# Design review: a minibinder for phosphoribosyl-AMP cyclohydrolase

The target was a bacterial phosphoribosyl-AMP cyclohydrolase.

Target sequence: MSRPTPRTPSPPPSSLDPAVAGRLKRNADGLVAAVAQQYDTGEVLMLGWMDDEALHRTLTTGRCTYWSRSRGEYWVKGDTSGHFQWVKSVALDCDGDTVLVKVDQVGAACHTGDRTCFDSGQLALDG

Starting binder sequence: GRKYLTESDIRWIKWLEAQFQKDLKVILEYGKKEGMSAEEVKRQQDKALIPYENALNLVYAKVQ

Computed backbone of the complex, before any changes:
């Protein structure tokens, strides 16, 4: 069983604005949840995870950047597929443990080829 | 503001340049895959320029 290779080299140490960093409520792994939402339709595309550096890159490069828990590396959405997430706006939720990233999503957001990662996972409602 | 860029700033600029060049290449490759016109590819590449320039401006704003 081969291990995944890193897709993106690490940048030099991050300098996320201390005022922004001070508002984050990170989980035990140092991460906050990041919800990607299509800026014009409002559809929820996917959920990813960000540490301070991922958020810094997202705020500064205009490319939505996540931390991959399974690969232990940063990944810039669309670098392999061409399905870019162009950042339109970024907001923290009221507790600072979730980031809402409004994006212009090129093509499918999900590795399954679906527009959103929720398209194929409908659950029946009880009752 | 500082009189000079720090070593960390310079490495960040080099990383930004590498990411911008990667964006240009990925947009070109995606455009070929999807049959985009040269004009469409250029428009998408121009979109990649804006956040790169903004990121550079933030770094240079640290220097007088």
């Amino acid at each position: 069983m081969s291990r995944p290779t890193p897709r993106t080299p690490s940048p030099p140490p991050s300098s996320l604005d201390p005022a922004v960093a001070g508002r984050l409520k990170r989980n035990a792994d140092g991460l906050v949840a990041a919800v990607a939402q299509q800026y014009d339709t409002g559809e929820v595309l996917m959920l990813g995870w960000m540490d301070d550096e991922a958020l810094h890159r997202t705020l500064t490069t205009g490319r939505c950047t996540y931390w991959s828990r399974s690969r232990g590396e940063y990944w810039v959405k669309g670098d392999t597929s061409g399905h870019f997430q162009w950042v339109k706006s970024v907001a923290l939720d009221c507790d600072g443990d979730t980031v809402l990233v409004k994006v212009d999503q090129v093509g499918a957001a999900c590795h399954t080829g679906d527009r959103t990662c929720f398209d194929s996972g409908q659950l029946a409602l009880d009752g | 503001g500082r009189k000079y860029l720090t070593e960390s700033d310079i490495r960040w600029i080099k990383w930004l340049e590498a990411q911008f060049q990667k964006d240009l290449k990925v947009i070109l490759e995606y455009g070929k895959k999807e049959g985009m016109s040269a004009e469409e590819v250029k428009r998408q590449q121009d979109k990649a320029l804006i956040p790169y320039e903004n990121a550079l401006n933030l770094v240079y704003a640290k220097v007088q």

All structures and outcomes described here were predicted computationally, and none was measured in an experiment.

## 1. W12->M/K22->R/D23->G/A55->S

The first variant changed W12, K22 and D23 in binder helix 1 and A55 in helix 2. The starting design had no reliable placement on the target, so their contacts were unknown. The predicted effect on binding was detrimental. The variant could not be placed either, leaving the loss unexplained, and the starting design remained the parent sequence.

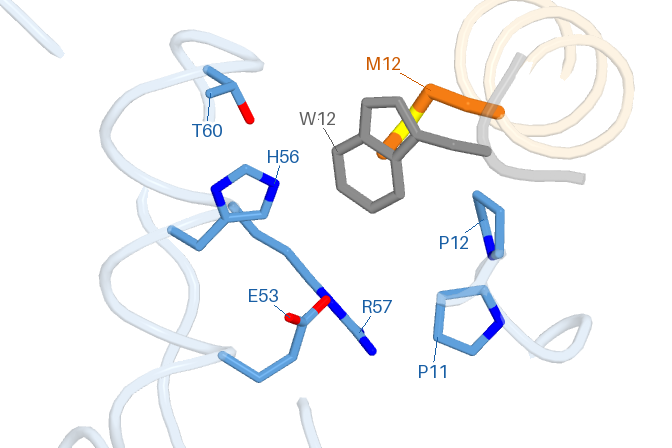
W12->M near target P11, P12, H56 and R57, with the old side chain in gray, the new one in orange and target residues in blue. Dashes in these pictures mark polar contacts in a single prediction; the text follows the consensus of the predictions, so the two can differ.

## 2. K14->A

This substitution removed a positive charge from binder helix 1, where K14 had no assignable contacts. The variant was predicted to bind about as well as the parent sequence. Its position on the target remained uncertain, and the substitution was not kept.

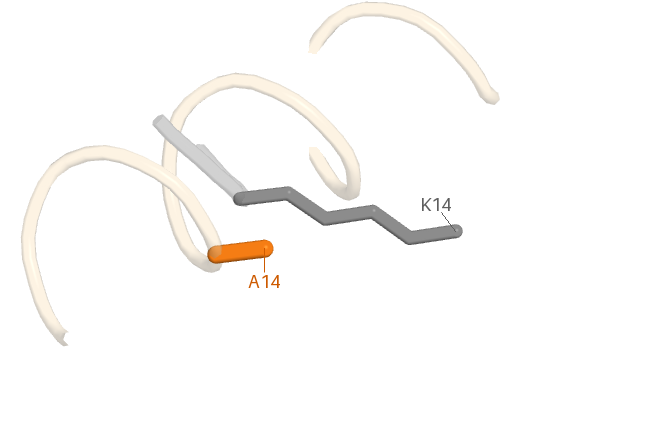
K14->A, with no target residue close enough to draw.

## 3. V26->M

Binder V26, in helix 1 and likewise without known partners, became a longer, more flexible methionine. The predicted interface was about as good as that of the parent sequence. No dependable binding mode emerged, and valine stayed.

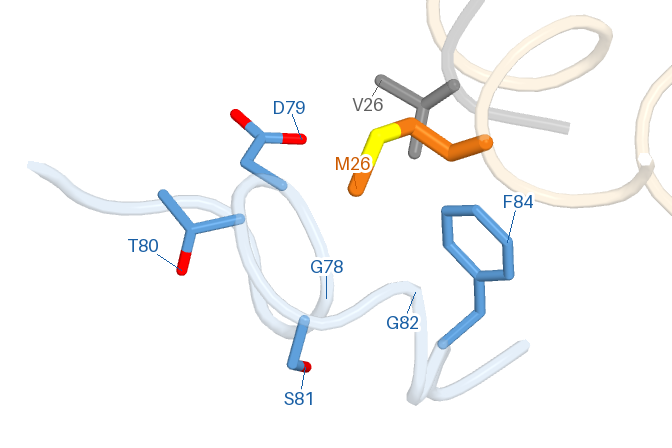
V26->M beside target residues G78 to G82 and F84.

## 4. L28->V

Binder L28 in helix 1, whose contacts were also undefined, was shortened to valine. The resulting binder was predicted to outbind the parent sequence. It now had a defined placement, although V28 itself made no persistent contact with the target. The benefit may have been indirect, perhaps through the packing of the binder's helices. This variant became the parent sequence.

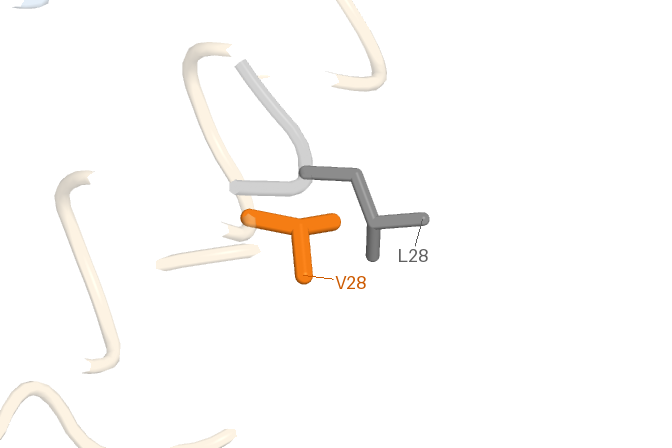
L28->V, with no target residue within drawing range.

## 5. D23->E/I27->L/K47->Q/L58->M

In binder helix 1, D23 formed a salt bridge with target R63 close to the like-charged target D79, and I27 rested on target F84. In helix 2, K47 paired with target D104 and L58 lay against target T60. Together, the substitutions were expected to lower affinity sharply. The variant had no reliable placement and was dropped. Losing a charge pair or altering side-chain fit could have been responsible, but no substitution was isolated.

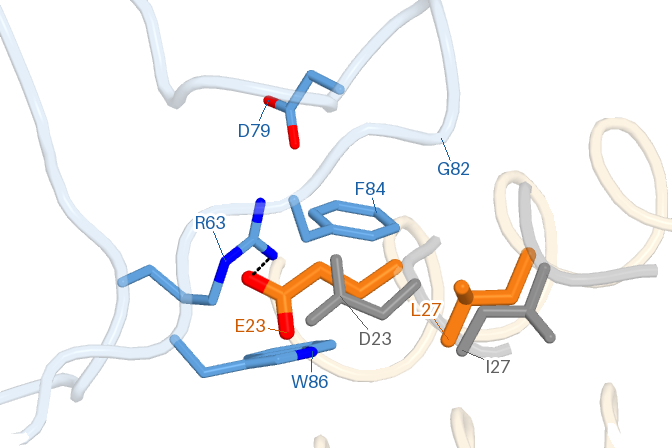
D23->E/I27->L with target R63, D79, F84 and W86.

## 6. W15->Y

Binder W15, in helix 1, packed against target P11. When tyrosine was introduced here, predicted binding improved greatly. Y15 only grazed target R57 and V76, while binder K47 gained packing against target W86. The smaller ring may have let the binder settle differently, but its own slight contacts did not explain so large a gain. The substitution was carried forward.

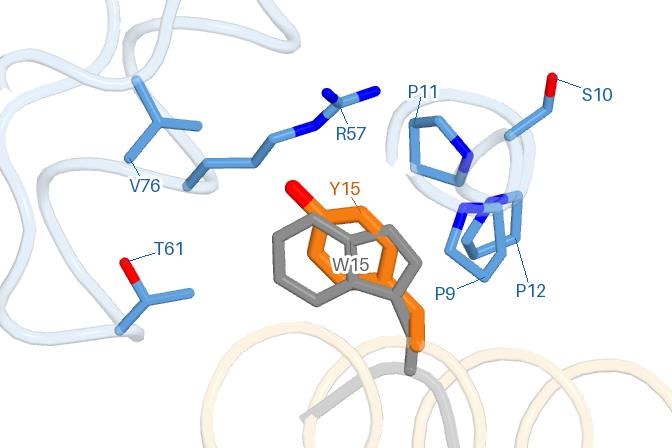
W15->Y among target P9, P11, R57 and V76.

## 7. S8->A/K22->H/V26->I/Y30->F

These substitutions all lay in binder helix 1. S8 had no lasting target contact, K22 packed against target D79 and formed a salt bridge with it, V26 touched target F84, and Y30 covered target G82, H83 and V106. The combined effect on predicted binding was unfavorable.

A8 remained out of contact, and I26 and F30 kept their predecessors' partners. H22 still touched target D79 but exchanged the salt bridge for a backbone hydrogen bond. The lost charge pair was a plausible cause, though it could not be separated from the other changes. The parent sequence was retained.

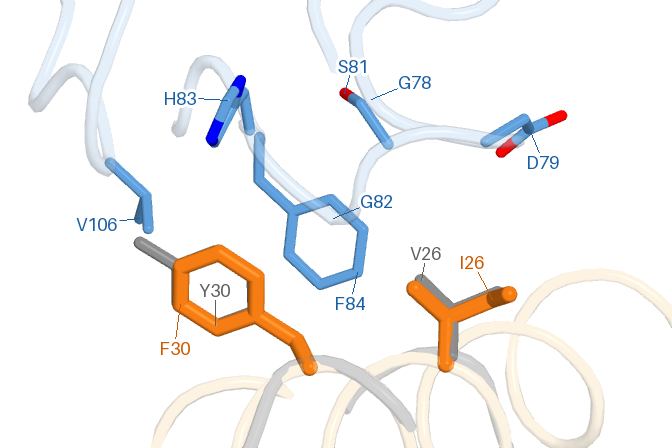
V26->I/Y30->F against target G82, H83, F84 and V106.

## 8. Y30->L

Here binder Y30, which lay across target G82, H83 and V106, was changed alone. The leucine variant was predicted to bind far less avidly than the parent sequence. L30 reached only target G82, and new packing between binder L16 and target T61 did not compensate. A broad aromatic ring probably spanned this patch better, consistent with phenylalanine having preserved the contacts. Tyrosine stayed.

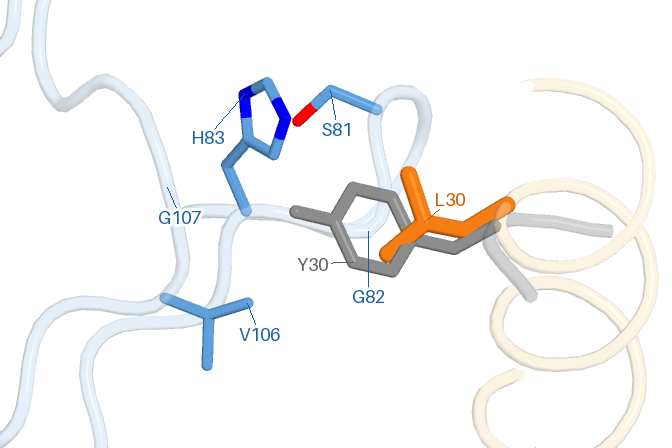
Y30->L beside target G82, H83 and V106.

## 9. P51->N

Binder P51, in helix 2, sat against target W86. With asparagine there, the modelled interface was roughly equal to that of the parent sequence. N51 packed against target G62 and W86 and hydrogen-bonded to the backbone of target T61, which binder L16 also came to touch. The cost of partly burying a polar amide may have offset these additions. The substitution was not adopted from this variant.

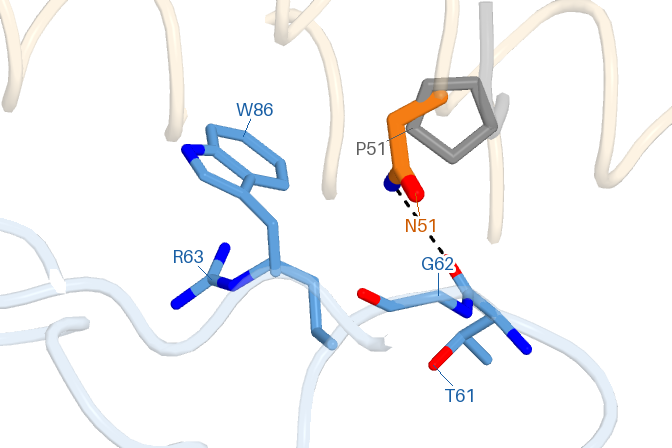
P51->N with target T61, G62, R63 and W86.

## 10. Y15->W/K25->R/E39->A/P51->Y

In binder helix 1, Y15 brushed target R57 and V76, while K25 had no regular partner on the target. In helix 2, E39 also lacked one, and P51 touched target W86. The binder with these substitutions was predicted to match the parent sequence.

W15 packed against target R57, and R25 and A39 made no stable contact. Y51 lay against target T61, G62 and W86 and hydrogen-bonded to the backbone of target V87, while binder Q44 gained a hydrogen bond to target W86. Gains around Y51 might have balanced a cost of restoring tryptophan, but this was not tested separately. The parent sequence stood.

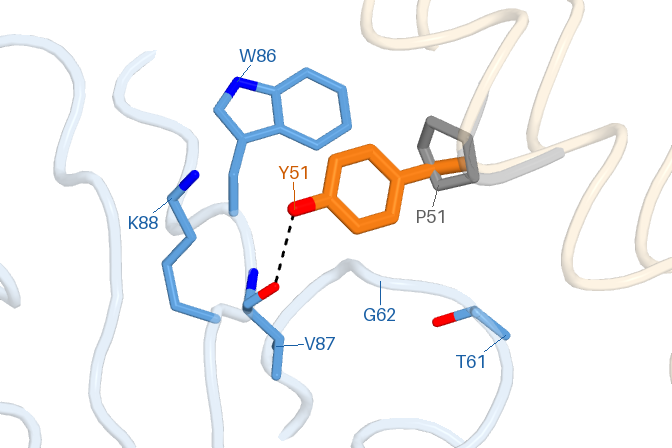
P51->Y near target T61, G62, W86 and V87.

## 11. Q45->E

This substitution put a negative charge in binder helix 2, where Q45 made no sustained target contact. It was expected to lower affinity. E45 made no such contact either, so direct interactions did not explain the loss; longer-range electrostatics was one possibility. Glutamine was kept.

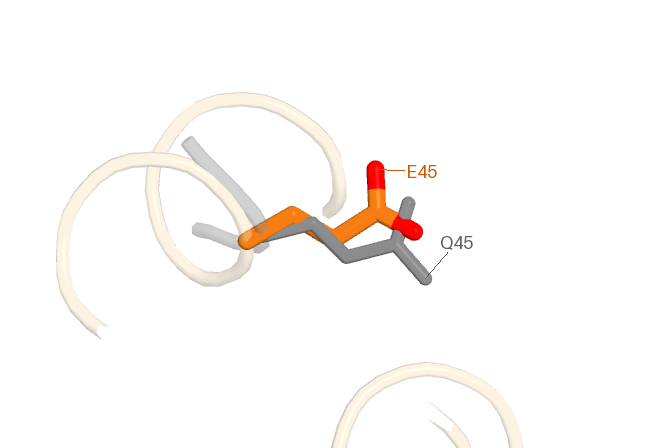
Q45->E, with no target residue near enough to be shown.

## 12. K47->N

Binder K47, in helix 2, lay against target W86 and formed a salt bridge with target D104. When asparagine replaced it, predicted binding weakened.

N47 still touched target W86 and hydrogen-bonded to target K88 and D104, but the binder shifted. Its Y15 met target P9, its R43 formed a salt bridge with target D104, and its Q44 hydrogen-bonded to target W86. Meanwhile, binder W12 lost its packing against target H56, R57 and T61. The long, charged lysine probably helped hold an orientation that seated W12, and it was retained.

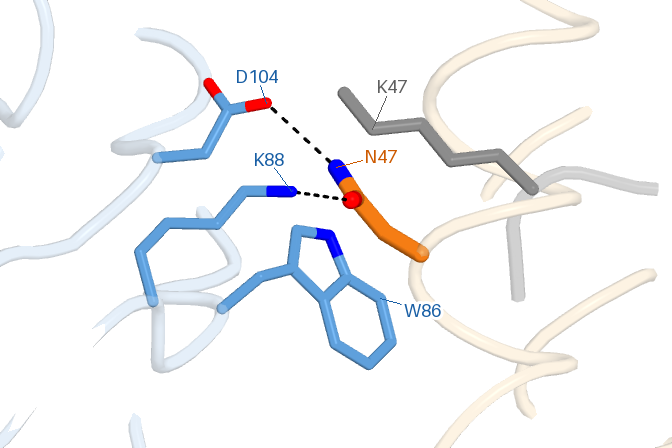
K47->N with target W86, K88 and D104.

## 13. Y15->F/A18->V/K22->Y/K47->H

In the parent sequence, binder Y15 lightly touched target R57 and V76, and nearby A18 had no consistent contact. Binder K22 paired with target D79, and binder K47 engaged target W86 and D104. The predicted effect of replacing them was strongly detrimental. The variant could not be positioned with confidence and was discarded. Removing both lysine salt bridges was a reasonable explanation, although the other substitutions may have contributed.

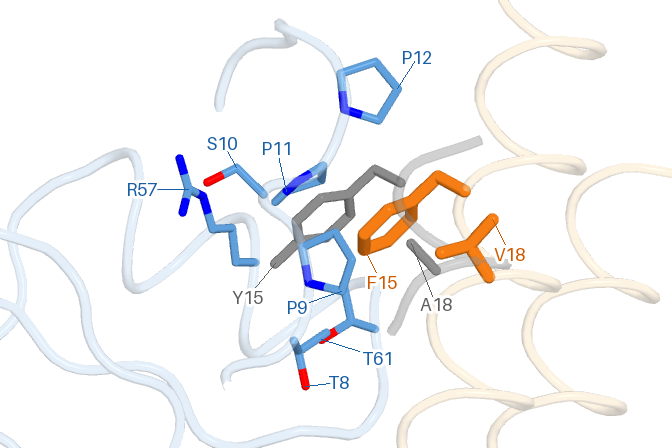
Y15->F/A18->V near target residues T8 to P12, R57 and T61.

## 14. Q19->I/D23->Y/V26->A/Y30->F

This variant altered the contact face of binder helix 1. Q19 touched target V76 and hydrogen-bonded to target D79, while D23 paired with target R63 near that same aspartate. Binder D23 and V26 both rested on target F84, and Y30 covered target G82, H83 and V106. The variant was predicted to bind much less avidly than the parent sequence. No trustworthy placement remained, perhaps because polar partners and packing were removed together. None of the substitutions was kept.

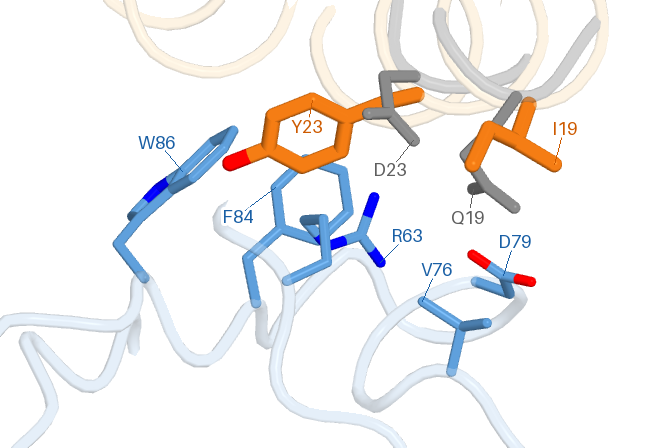
Q19->I/D23->Y, with the variant overlaid on the earlier design's pose, near target R63, V76, D79 and F84.

## 15. S8->V

Binder S8, early in helix 1, had no stable target contact. The computed interface with valine was worse than that of the parent sequence. V8 found no lasting partner either, so contacts offered no explanation. A branched, hydrophobic side chain may have suited the start of the helix poorly. Serine remained.

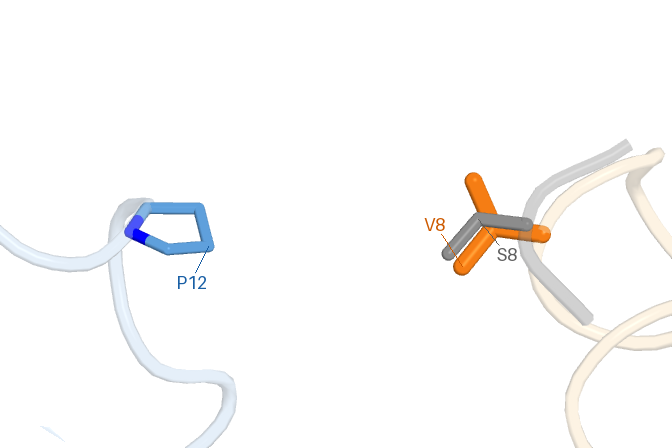
S8->V beside target P12.

## 16. F20->Y/E39->A/I50->F/P51->N

Binder F20 in helix 1 and E39 and I50 in helix 2 had no persistent target contacts, while P51 rested on target W86. The binder with all these substitutions was predicted to outbind the parent sequence.

Y20, A39 and F50 stayed out of regular contact, and N51 packed against target T61 and G62. Elsewhere, binder W12 gained packing with target P11, binder Y15 with target T8, and binder I27 with target W86. A subtle adjustment of the helices may have improved the fit. P51->N alone had been neutral, so the gain apparently required at least one other substitution. The whole set was carried forward.

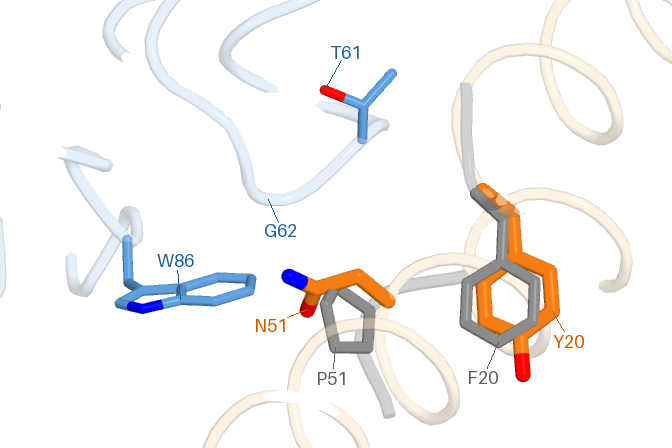
F20->Y/P51->N, shown with target T61, G62 and W86.

## 17. Q19->H

In the new parent sequence, binder Q19 in helix 1 hydrogen-bonded to target D79. Histidine at this position was expected to lower affinity. H19 kept a hydrogen bond to target D79 and added packing against it and target V76, so the contacts did not account for the decline. The rigid ring may have fitted less comfortably than the flexible glutamine, which was retained.

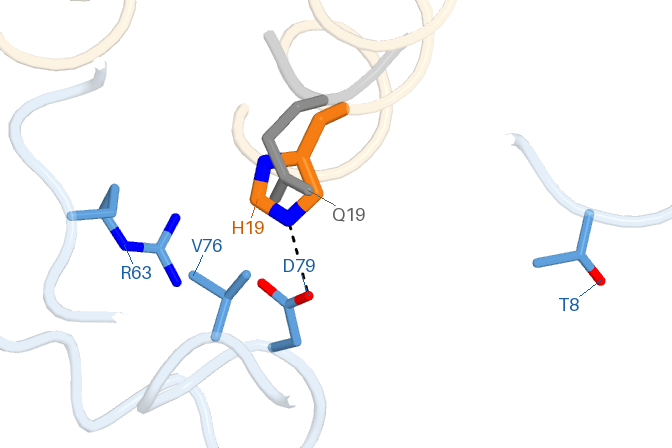
Q19->H among target T8, R63, V76 and D79.

## 18. I27->L/Y30->L/A48->Y/L58->V

In binder helix 1, I27 lay against target F84 and W86, and Y30 against target G82, H83 and V106. In helix 2, A48 touched target W86 and L58 touched target T60. When the substitutions were introduced, predicted binding weakened greatly. The variant lacked a reliable placement and was rejected. Y30->L had been very costly alone and probably contributed, while tyrosine at position 48 may have crowded target W86.

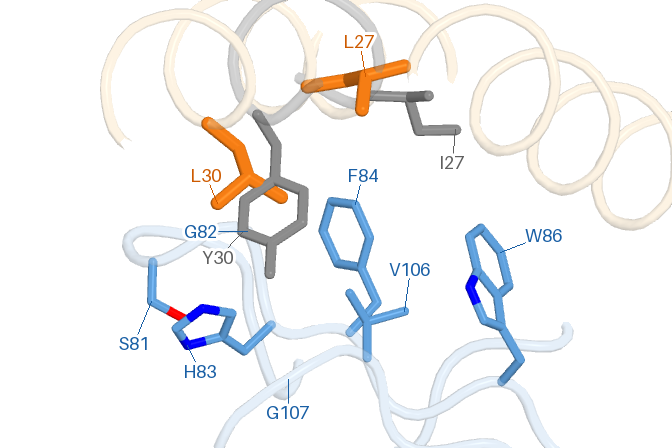
I27->L/Y30->L with target G82, H83, F84, W86 and V106.

## The final design

Variant 16 was the best design overall, with predicted binding far better than that of the starting design. It carried W15->Y/F20->Y/L28->V/E39->A/I50->F/P51->N, and its interface was modelled with confidence.

Final binder sequence: GRKYLTESDIRWIKYLEAQYQKDLKVIVEYGKKEGMSAAEVKRQQDKALFNYENALNLVYAKVQ

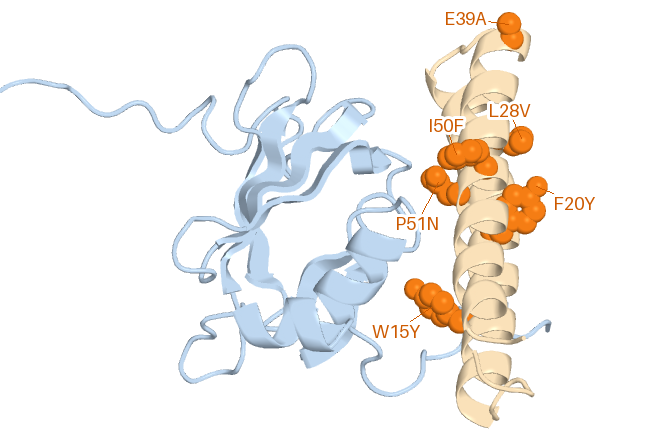
The whole final complex, with the target in pale blue, the binder in pale orange and side chains that differ from the start as orange spheres.

## What the predictions favored for this target

Single substitutions gave the clearest guidance. The predictions favored an aromatic ring at binder position 30 to span target G82, H83 and V106, and a long, positive side chain at 47 to lie against target W86 and reach target D104. They preferred glutamine to histidine at binder position 19, opposite target D79. They also favored tyrosine over tryptophan at 15, which finished against target T8 and P11.

Other preferences rested on the modelled structure and on grouped substitutions, so they were less certain. Binder K22 and D23 supplied charges complementary to target D79 and R63. The large ring of binder W12 covered target P11, P12, H56, R57 and T61, and the small A18 met target P9. Aliphatic binder residues V26 and I27 packed against target F84, while target W86 received packing from binder I27 and A48 and a hydrogen bond from binder Q44. Binder N51 and L58 lay along target T60 to G62.

Positions without direct contacts also mattered: the predictions favored binder V28 and disfavored V8 and E45. They argued most strongly against leucine at binder position 30 and against replacing several residues that engaged the target's charged and aromatic sites at once. Added contacts often brought no predicted gain, and the favored designs preserved the salt bridges and aromatic packing together.